User: The target is a bacterial carboxymuconolactone decarboxylase-like domain-containing protein.

Target sequence: MTQDARPSGASIRQRVFGEANVQRKAPGDPFLAPFFETAIEHVWGGVWNRPGLELKYRSLVVVSVLAAIGQNEELKTHLRGALNLGWTADELREALLQISGYAGFPAAHEALRVLSEIVTQR

Starting nanobody, numbered sequentially along the chain: ELQLVESGGGLVQAGGSLTVSCAASGFILRYYGMGWSRQAPGKERELVAYIENKDNILYEDTVKGRFTISRDNAKNTLYLQMNSLKPEDTAMYYCARGLLTPGSGIYWGQGTQVTVSG

Predicted structure:
């Protein structure tokens, strides 16, 4: 029984982004509430919580896809998640370099700029 | 811009303890693999301890159980706590970023001298 209980989508999301990041991203727009509720249940509770691939590697897949399609605000969020899950900045730089041959140099350049902004001390 | 500044070295008697520190600037320390190496006179520089995160820490065999690597993310500082010091631990201790990351440049501090007498 307990071995088959999967964590909730909300708890998985918190593991990926860390407590501080979840607390800072409080939803405020009630018009979007059904979208975020669906995402918590379906994406986080339906896919991210599956046991066949560890969260760290799931995050790398997500970062790669977001970089390739140019979704930079979501990429920023998920790069912070990947760092929280234990990827180093050097490892993520290599991953984003890797997409250059398949998504193009402009997409890789923009993704690397986003990562640099996150990991540079100000 | 990117700097690693070691401190806390000195003279200590065998069996004693010492903590060395490495203040980092220009990058956020917790996002990188960080380590300590040491170099005794006439010898090659050798890895002492390495940390990527709290669950991935490596120690050289001769210091296991005696040395502890840690970091304070709020101060952007890496530490090496050295207990049960032996004369063989006498060396210049260097903080580094990227020691075990292939293809990454290795960035060294200036080092801090640890001398164990007796």
């Amino acid at each position: 029984m307990t071995q088959d209980a999967r964590p909730s989508g909300a708890s998985i999301r918190q593991r990926v982004f860390g407590e501080a990041n979840v607390q800072r991203k409080a939803p405020g727009d009630p018009f979007l509430a059904p979208f975020f509720e669906t995402a918590i249940e379906h994406v986080w509770g339906g896919v991210w919580n599956r046991p066949g691939l560890e969260l760290k590697y799931r995050s790398l897949v997500v970062v790669s896809v977001l970089a390739a399609i140019g979704q930079n605000e979501e990429l920023k969020t998920h790069l912070r998640g990947a760092l929280n899950l234990g990827w180093t900045a050097d490892e993520l730089r290599e991953a984003l370099l890797q997409i250059s041959g398949y998504a193009g140099f402009p997409a890789a350049h923009e993704a690397l700029r986003v990562l640099s902004e996150i990991v540079t001390q100000r | 811009e990117l700097q690693l500044v070691e401190s806390g070295g000195g003279l200590v008697q065998a069996g004693g303890s010492l903590t060395v520190s490495c203040a980092a600037s220009g990058f956020i320390l917790r996002y990188y693999g960080m380590g300590w190496s040491r170099q005794a006179p006439g010898k090659e520089r050798e890895l002492v301890a390495y940390i990527e995160n709290k669950d991935n820490i490596l120690y050289e065999d001769t210091v296991k159980g005696r040395f502890t690597i840690s970091r304070d993310n709020a101060k952007n500082t890496l530490y090496l706590q050295m207990n049960s010091l032996k004369p063989e631990d006498t060396a210049m201790y260097y903080c580094a970023r990227g020691l075990l990351t292939p293809g990454s440049g290795i960035y060294w501090g200036q080092g801090t001298q640890v001398t164990v007498s007796g």

Model: All structures and binding effects described here are computed predictions, not experimental measurements.

User: With the starting nanobody as the reference, what does R97Y do in the first round?

Model: R97Y is predicted to be severely damaging. Arg97, in the binder's CDR3, has no stable contact with the target, yet the tyrosine variant cannot be placed reliably. The contacts do not explain this loss.

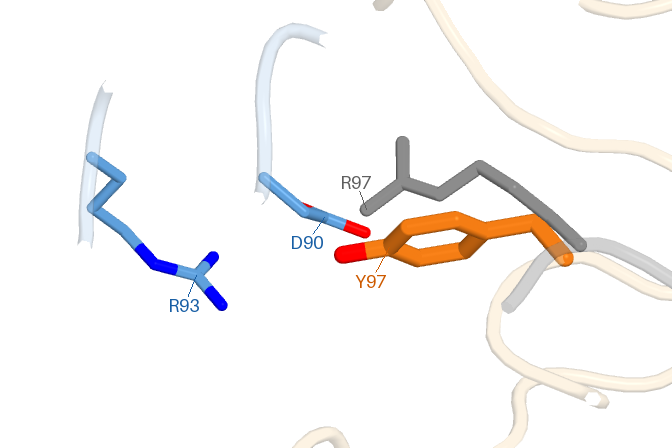
R97Y near target Asp90 and Arg93, with the old side chain in gray, the new one in orange and target residues in blue. Dashes in these pictures mark polar contacts in a single prediction; a bond that most other predictions lack is treated as absent in the text.

User: What about Y31W in CDR1?

Model: Predicted affinity falls sharply. Binder Tyr31 rests against target Leu83 and Val119, and its backbone hydrogen-bonds to that of Ala89. Tryptophan leaves the binding mode uncertain, perhaps because its larger ring system does not fit this hydrophobic patch.

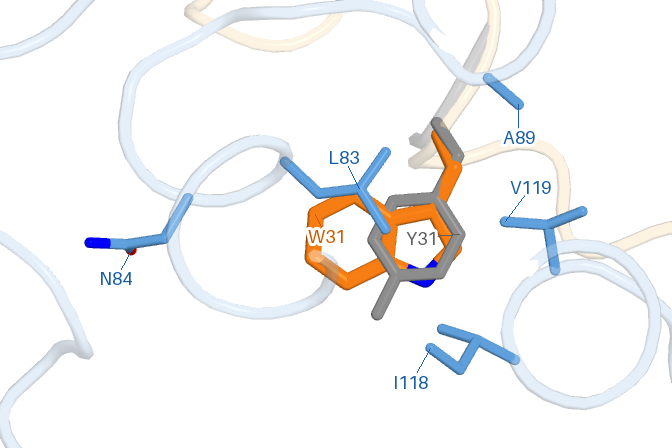
Y31W with target Leu83, Asn84, Ala89, Ile118 and Val119.

User: And Y32M, next door?

Model: Y32M brings a large predicted loss. Binder Tyr32 lies against target Ala89 and Asp90, whereas no dependable complex emerges with methionine. A flexible chain may be a poor substitute for a flat ring against this helix.

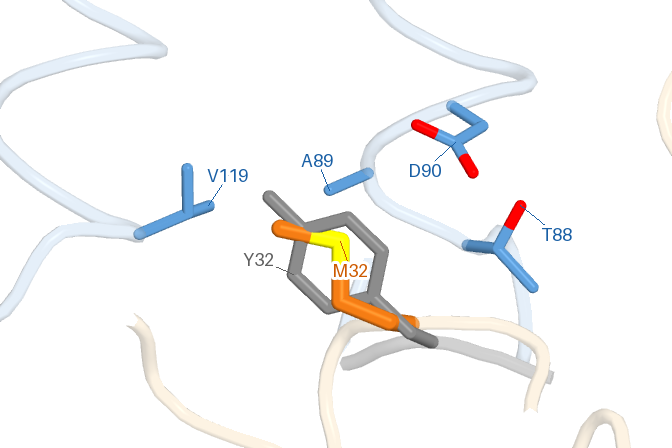
Y32M with target Thr88, Ala89, Asp90 and Val119.

User: How does Y32F fare?

Model: It is predicted to be advantageous and becomes the reference. Phe32 keeps the contacts with target Ala89 and Asp90 and adds Val119. Binder Asn53 also gains contact with target Gly86 and hydrogen bonds to the backbone of Leu83 and Trp87. Removing the hydroxyl while keeping the ring probably suits the nonpolar surface around the valine.

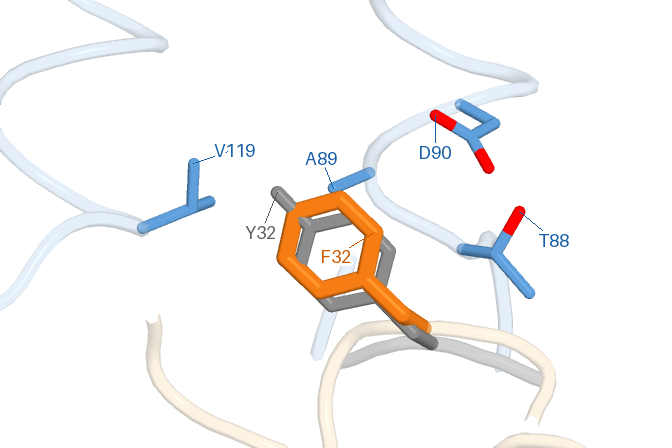
Y32F with target Thr88, Ala89, Asp90 and Val119.

User: With Phe32 in place, what does N53S do?

Model: Predicted affinity falls. In CDR2, Asn53 hydrogen-bonds to the target backbone at Leu83 and Trp87, while serine only grazes Gly86, Trp87 and Thr88, probably being too short to make the same bonds. Binder Gly26 also loses its hydrogen bond to target Gln121.

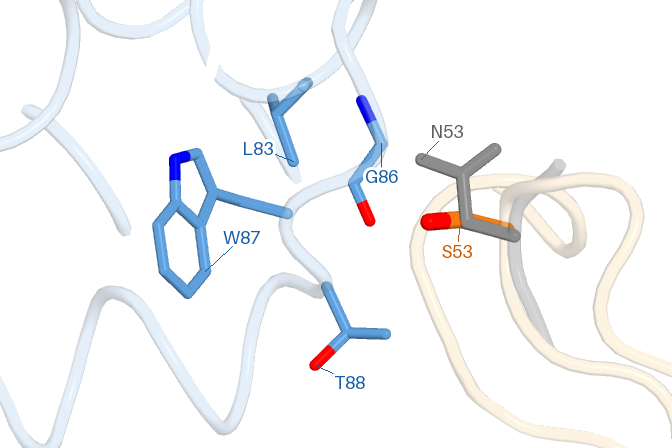
N53S with target Leu83, Gly86, Trp87 and Thr88.

User: What happens with Y31M?

Model: This mutation is predicted to be highly damaging. The tyrosine that covers target Leu83 and Val119 is gone, and the binder has no convincing placement. Hydrophobic character alone seems insufficient here.

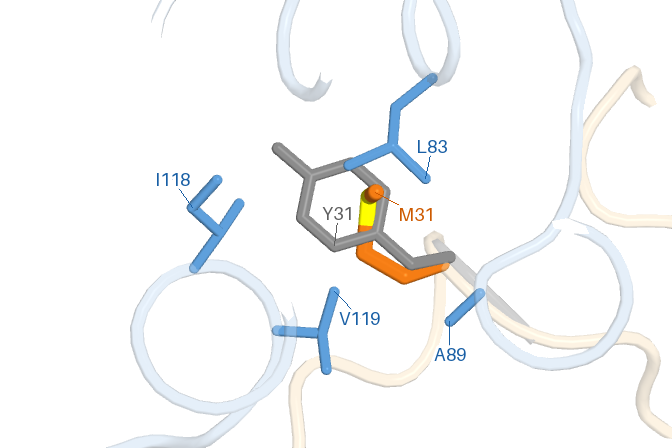
Y31M laid onto the reference's pose, with target Leu83, Ala89, Ile118 and Val119.

User: And I28N in CDR1?

Model: I28N gives a steep predicted loss. Binder Ile28 holds target Val119 through both side-chain packing and a hydrogen bond between backbones. With asparagine, the complex cannot be modelled reliably. Its backbone could in principle make the same bond, so the loss of nonpolar packing is the likelier cause.

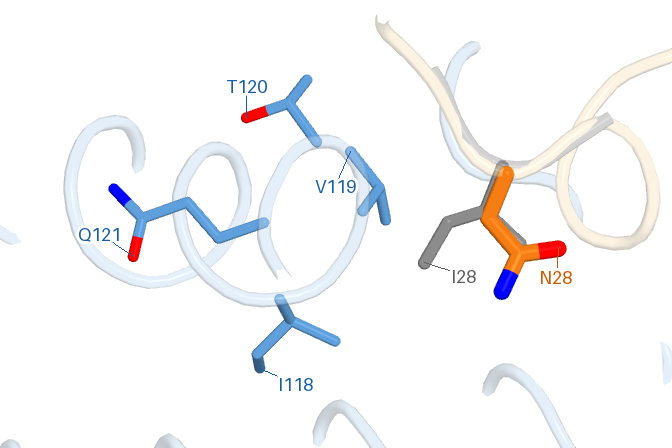
I28N with target Ile118, Val119, Thr120 and Gln121.

User: What does Y31V do?

Model: Predicted affinity falls far below the reference. Valine yields no trustworthy binding arrangement, plausibly because its short, branched side chain cannot span target Leu83 and Val119 as tyrosine does.

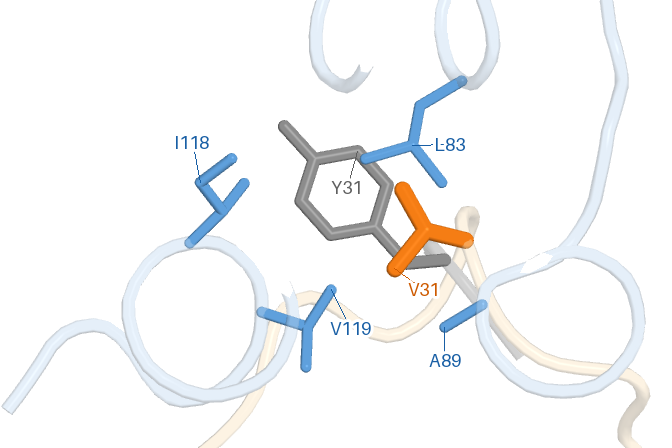
Y31V with target Leu83, Ala89, Ile118 and Val119.

User: How about E52D in CDR2?

Model: E52D is predicted to be tolerated, with no clear change, and is not kept. Binder Glu52 sits near the similarly negative target Glu91, while the shorter aspartate makes no lasting contact. Among other shifts, binder Arg97 gains a salt bridge to target Asp90 as binder Ser104 loses its hydrogen bond there. These changes may cancel out.

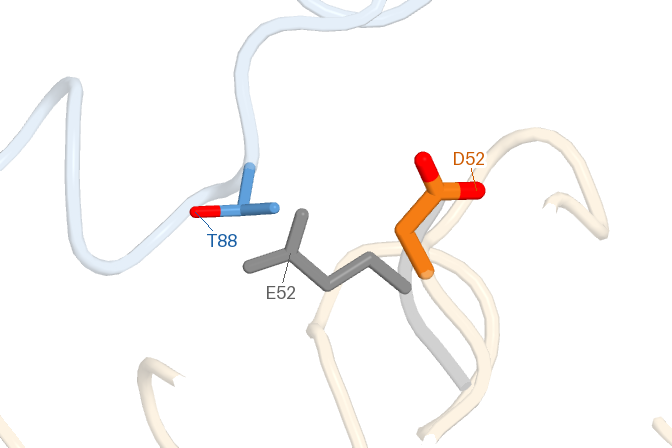
E52D with target Thr88.

User: What is the effect of S104Y in CDR3?

Model: Predicted affinity holds about level, so the reference keeps Ser104. Serine hydrogen-bonds to target Asp90, whereas tyrosine leans on target Arg93 and Glu94 and hydrogen-bonds to the latter. This looks like an even trade along the same helix.

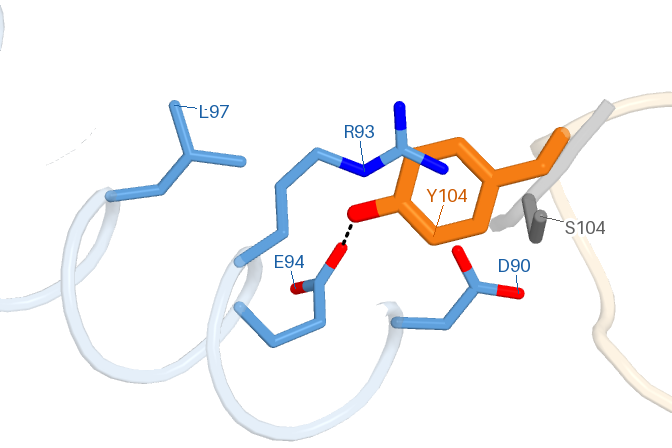
S104Y with target Asp90, Arg93, Glu94 and Leu97.

User: And S104D?

Model: S104D is a predicted loss. Aspartate exchanges the hydrogen bond to target Asp90 for a salt bridge with target Arg93. However, binder Arg97 now lies near that same positive residue, and binder Lys54 loses contact with target Gly86. The new bridge apparently cannot cover the costs.

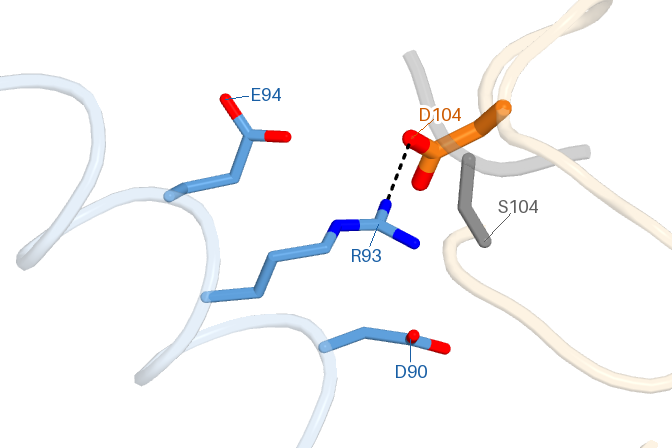
S104D with target Asp90, Arg93 and Glu94.

User: What does F27L do in CDR1?

Model: It is predicted to be neutral and is not carried forward. Both side chains only brush target Val119, Thr120 and Gln121, which may explain the tolerance. Contacts shift elsewhere, including a new one between binder Ile28 and target Thr120, without net benefit.

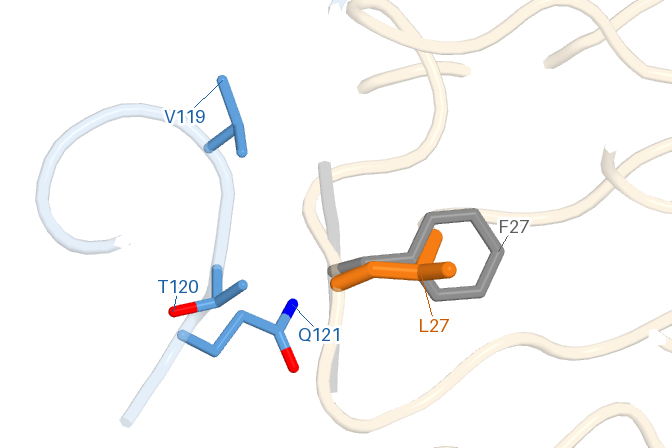
F27L with target Val119, Thr120 and Gln121.

User: How does E52K compare with the reference?

Model: Predicted affinity rises, making Y32F/E52K the reference. Where glutamate faces a like charge, Lys52 forms a salt bridge with target Glu91 and also rests against Thr88. Binder Asn53 trades its earlier contacts for a hydrogen bond to the backbone of target Gly86. Since E52D changes little, creating attraction probably matters more than simply relieving repulsion, and it seems to outweigh the nearby positive charge of target Lys56.

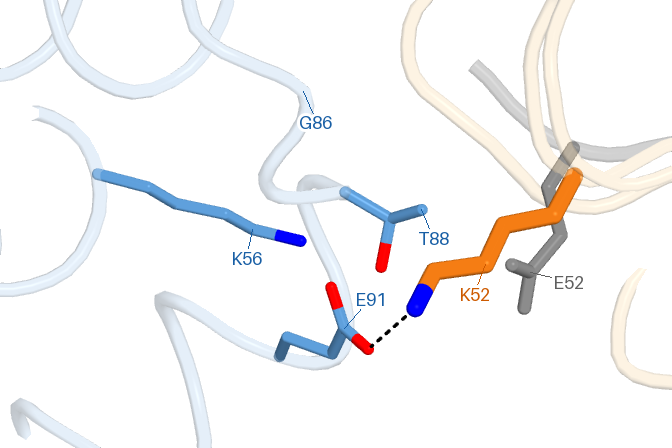
E52K with target Lys56, Gly86, Thr88 and Glu91.

User: On that background, what does G103A do?

Model: G103A is predicted to be damaging. Gly103 in CDR3 skims target Arg93 and Glu94, while alanine has no persistent contact, and binder Thr101 loses its packing against target Asp90. Glycine may permit a loop shape that holds the threonine in place.

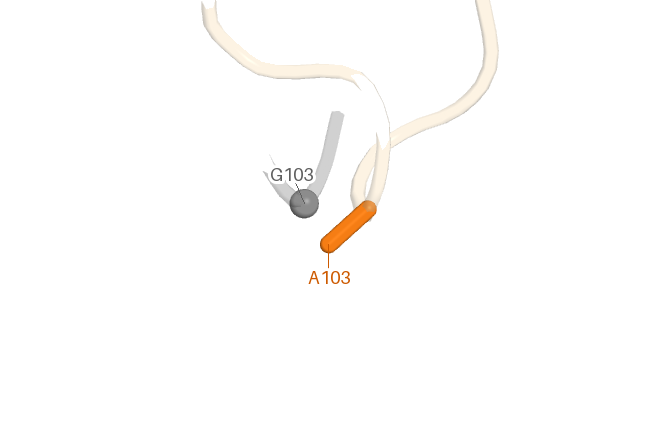
G103A, with no target residue close enough to be drawn.

User: What about G26S in CDR1?

Model: The result is a predicted loss. Glycine and serine both hydrogen-bond through their backbone to target Gln121, so the local contacts offer no clear reason. Binder Arg97 does come near the like-charged target Arg93, which might contribute.

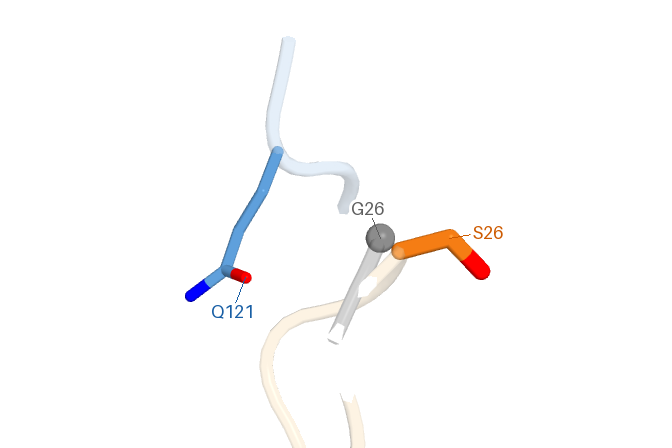
G26S with target Gln121.

User: And Y31D?

Model: Predicted affinity falls steeply. Tyrosine's packing against target Leu83 and Val119 gives way to a complex with no well-defined arrangement. A small, charged side chain is probably ill suited to this nonpolar patch, and the losses with tryptophan, methionine and valine suggest that tyrosine's shape matters too.

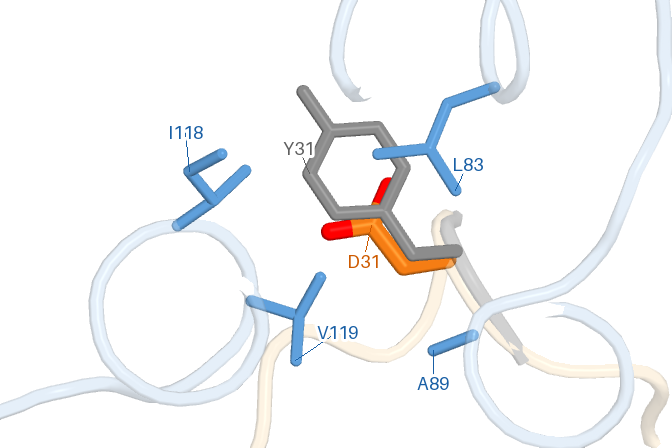
Y31D with target Leu83, Ala89, Ile118 and Val119.

User: What happens with G26Q?

Model: G26Q is predicted to be tolerated without a gain, so Gly26 stays. Glutamine preserves a backbone hydrogen bond to target Gln121. Because this larger residue is accepted, simple crowding is unlikely to explain the serine result.

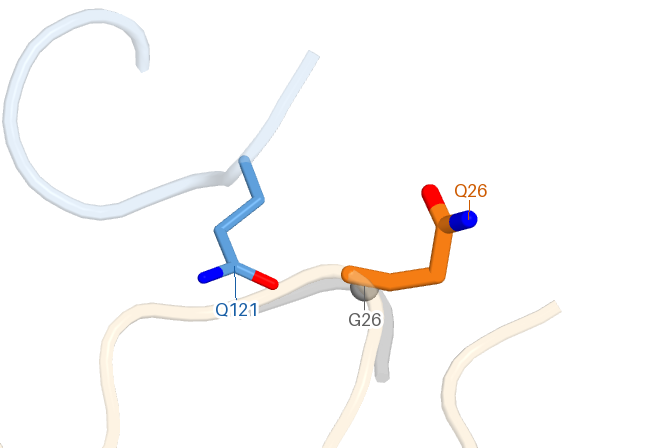
G26Q with target Gln121.

User: How does S104D fare now that Lys52 is present?

Model: It is again predicted to be damaging. In this reference, binder Ser104 hydrogen-bonds to both target Asp90 and Arg93. Aspartate forms a salt bridge with the arginine but puts negative charge beside Asp90. A neutral hydroxyl seems a better match for this mixed-charge surface.

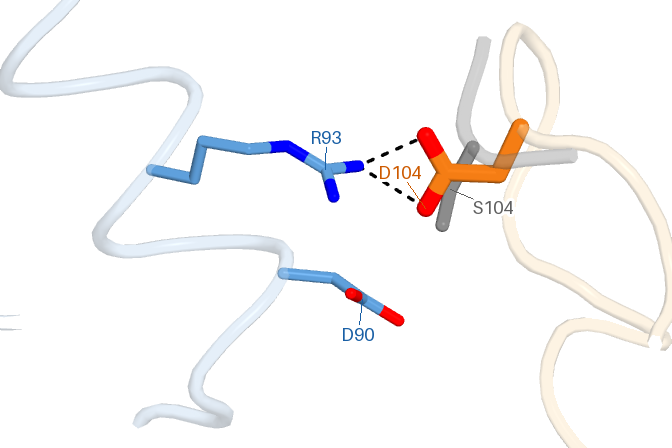
S104D with target Asp90 and Arg93.

User: What does G103D do?

Model: Predicted affinity falls. Glycine's glancing contact with target Arg93 and Glu94 is lost, and aspartate finds no stable partner. Binder Arg97 also ends up near target Arg93. As with alanine, binder Thr101 no longer rests on target Asp90, supporting the idea that this loop needs glycine's flexibility.

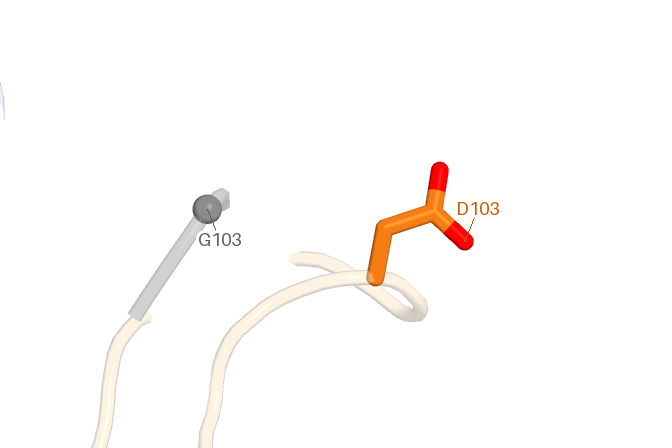
G103D with the old binder laid onto the new pose and no target residue close enough to be drawn.

User: Which design ranks highest overall?

Model: Y32F/E52K does, with a large predicted gain over the start and an interface modelled with moderate confidence.

Its sequence: ELQLVESGGGLVQAGGSLTVSCAASGFILRYFGMGWSRQAPGKERELVAYIKNKDNILYEDTVKGRFTISRDNAKNTLYLQMNSLKPEDTAMYYCARGLLTPGSGIYWGQGTQVTVSG

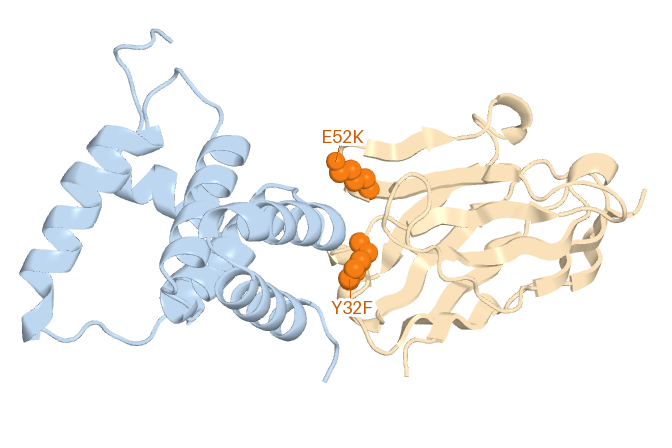
The whole complex, with the target in pale blue, the binder in pale orange and the Y32F/E52K side chains as orange spheres.

User: What does this target want from a binder?

Model: The predictions favor a hydrophobic CDR1 face against target Leu83, Ala89 and Val119. That means nonpolar Ile28, tyrosine at position 31 and an aromatic ring at 32, preferably phenylalanine. Backbone hydrogen bonds from binder Gly26, Ile28 and Tyr31 support this face.

In CDR2, they favor a positive Lys52 opposite target Glu91 and an Asn53 amide that reaches the target backbone. In CDR3, they favor Thr101 against target Asp90, glycine at 103 and an uncharged hydrogen-bonding residue, serine or tyrosine, at 104.

The largest predicted losses warn against replacing binder Tyr31, making position 28 polar, removing the ring at 32 or exchanging Arg97 for tyrosine. Serine at 26 or 53, alanine at 103 and aspartate at 103 or 104 are also disfavored.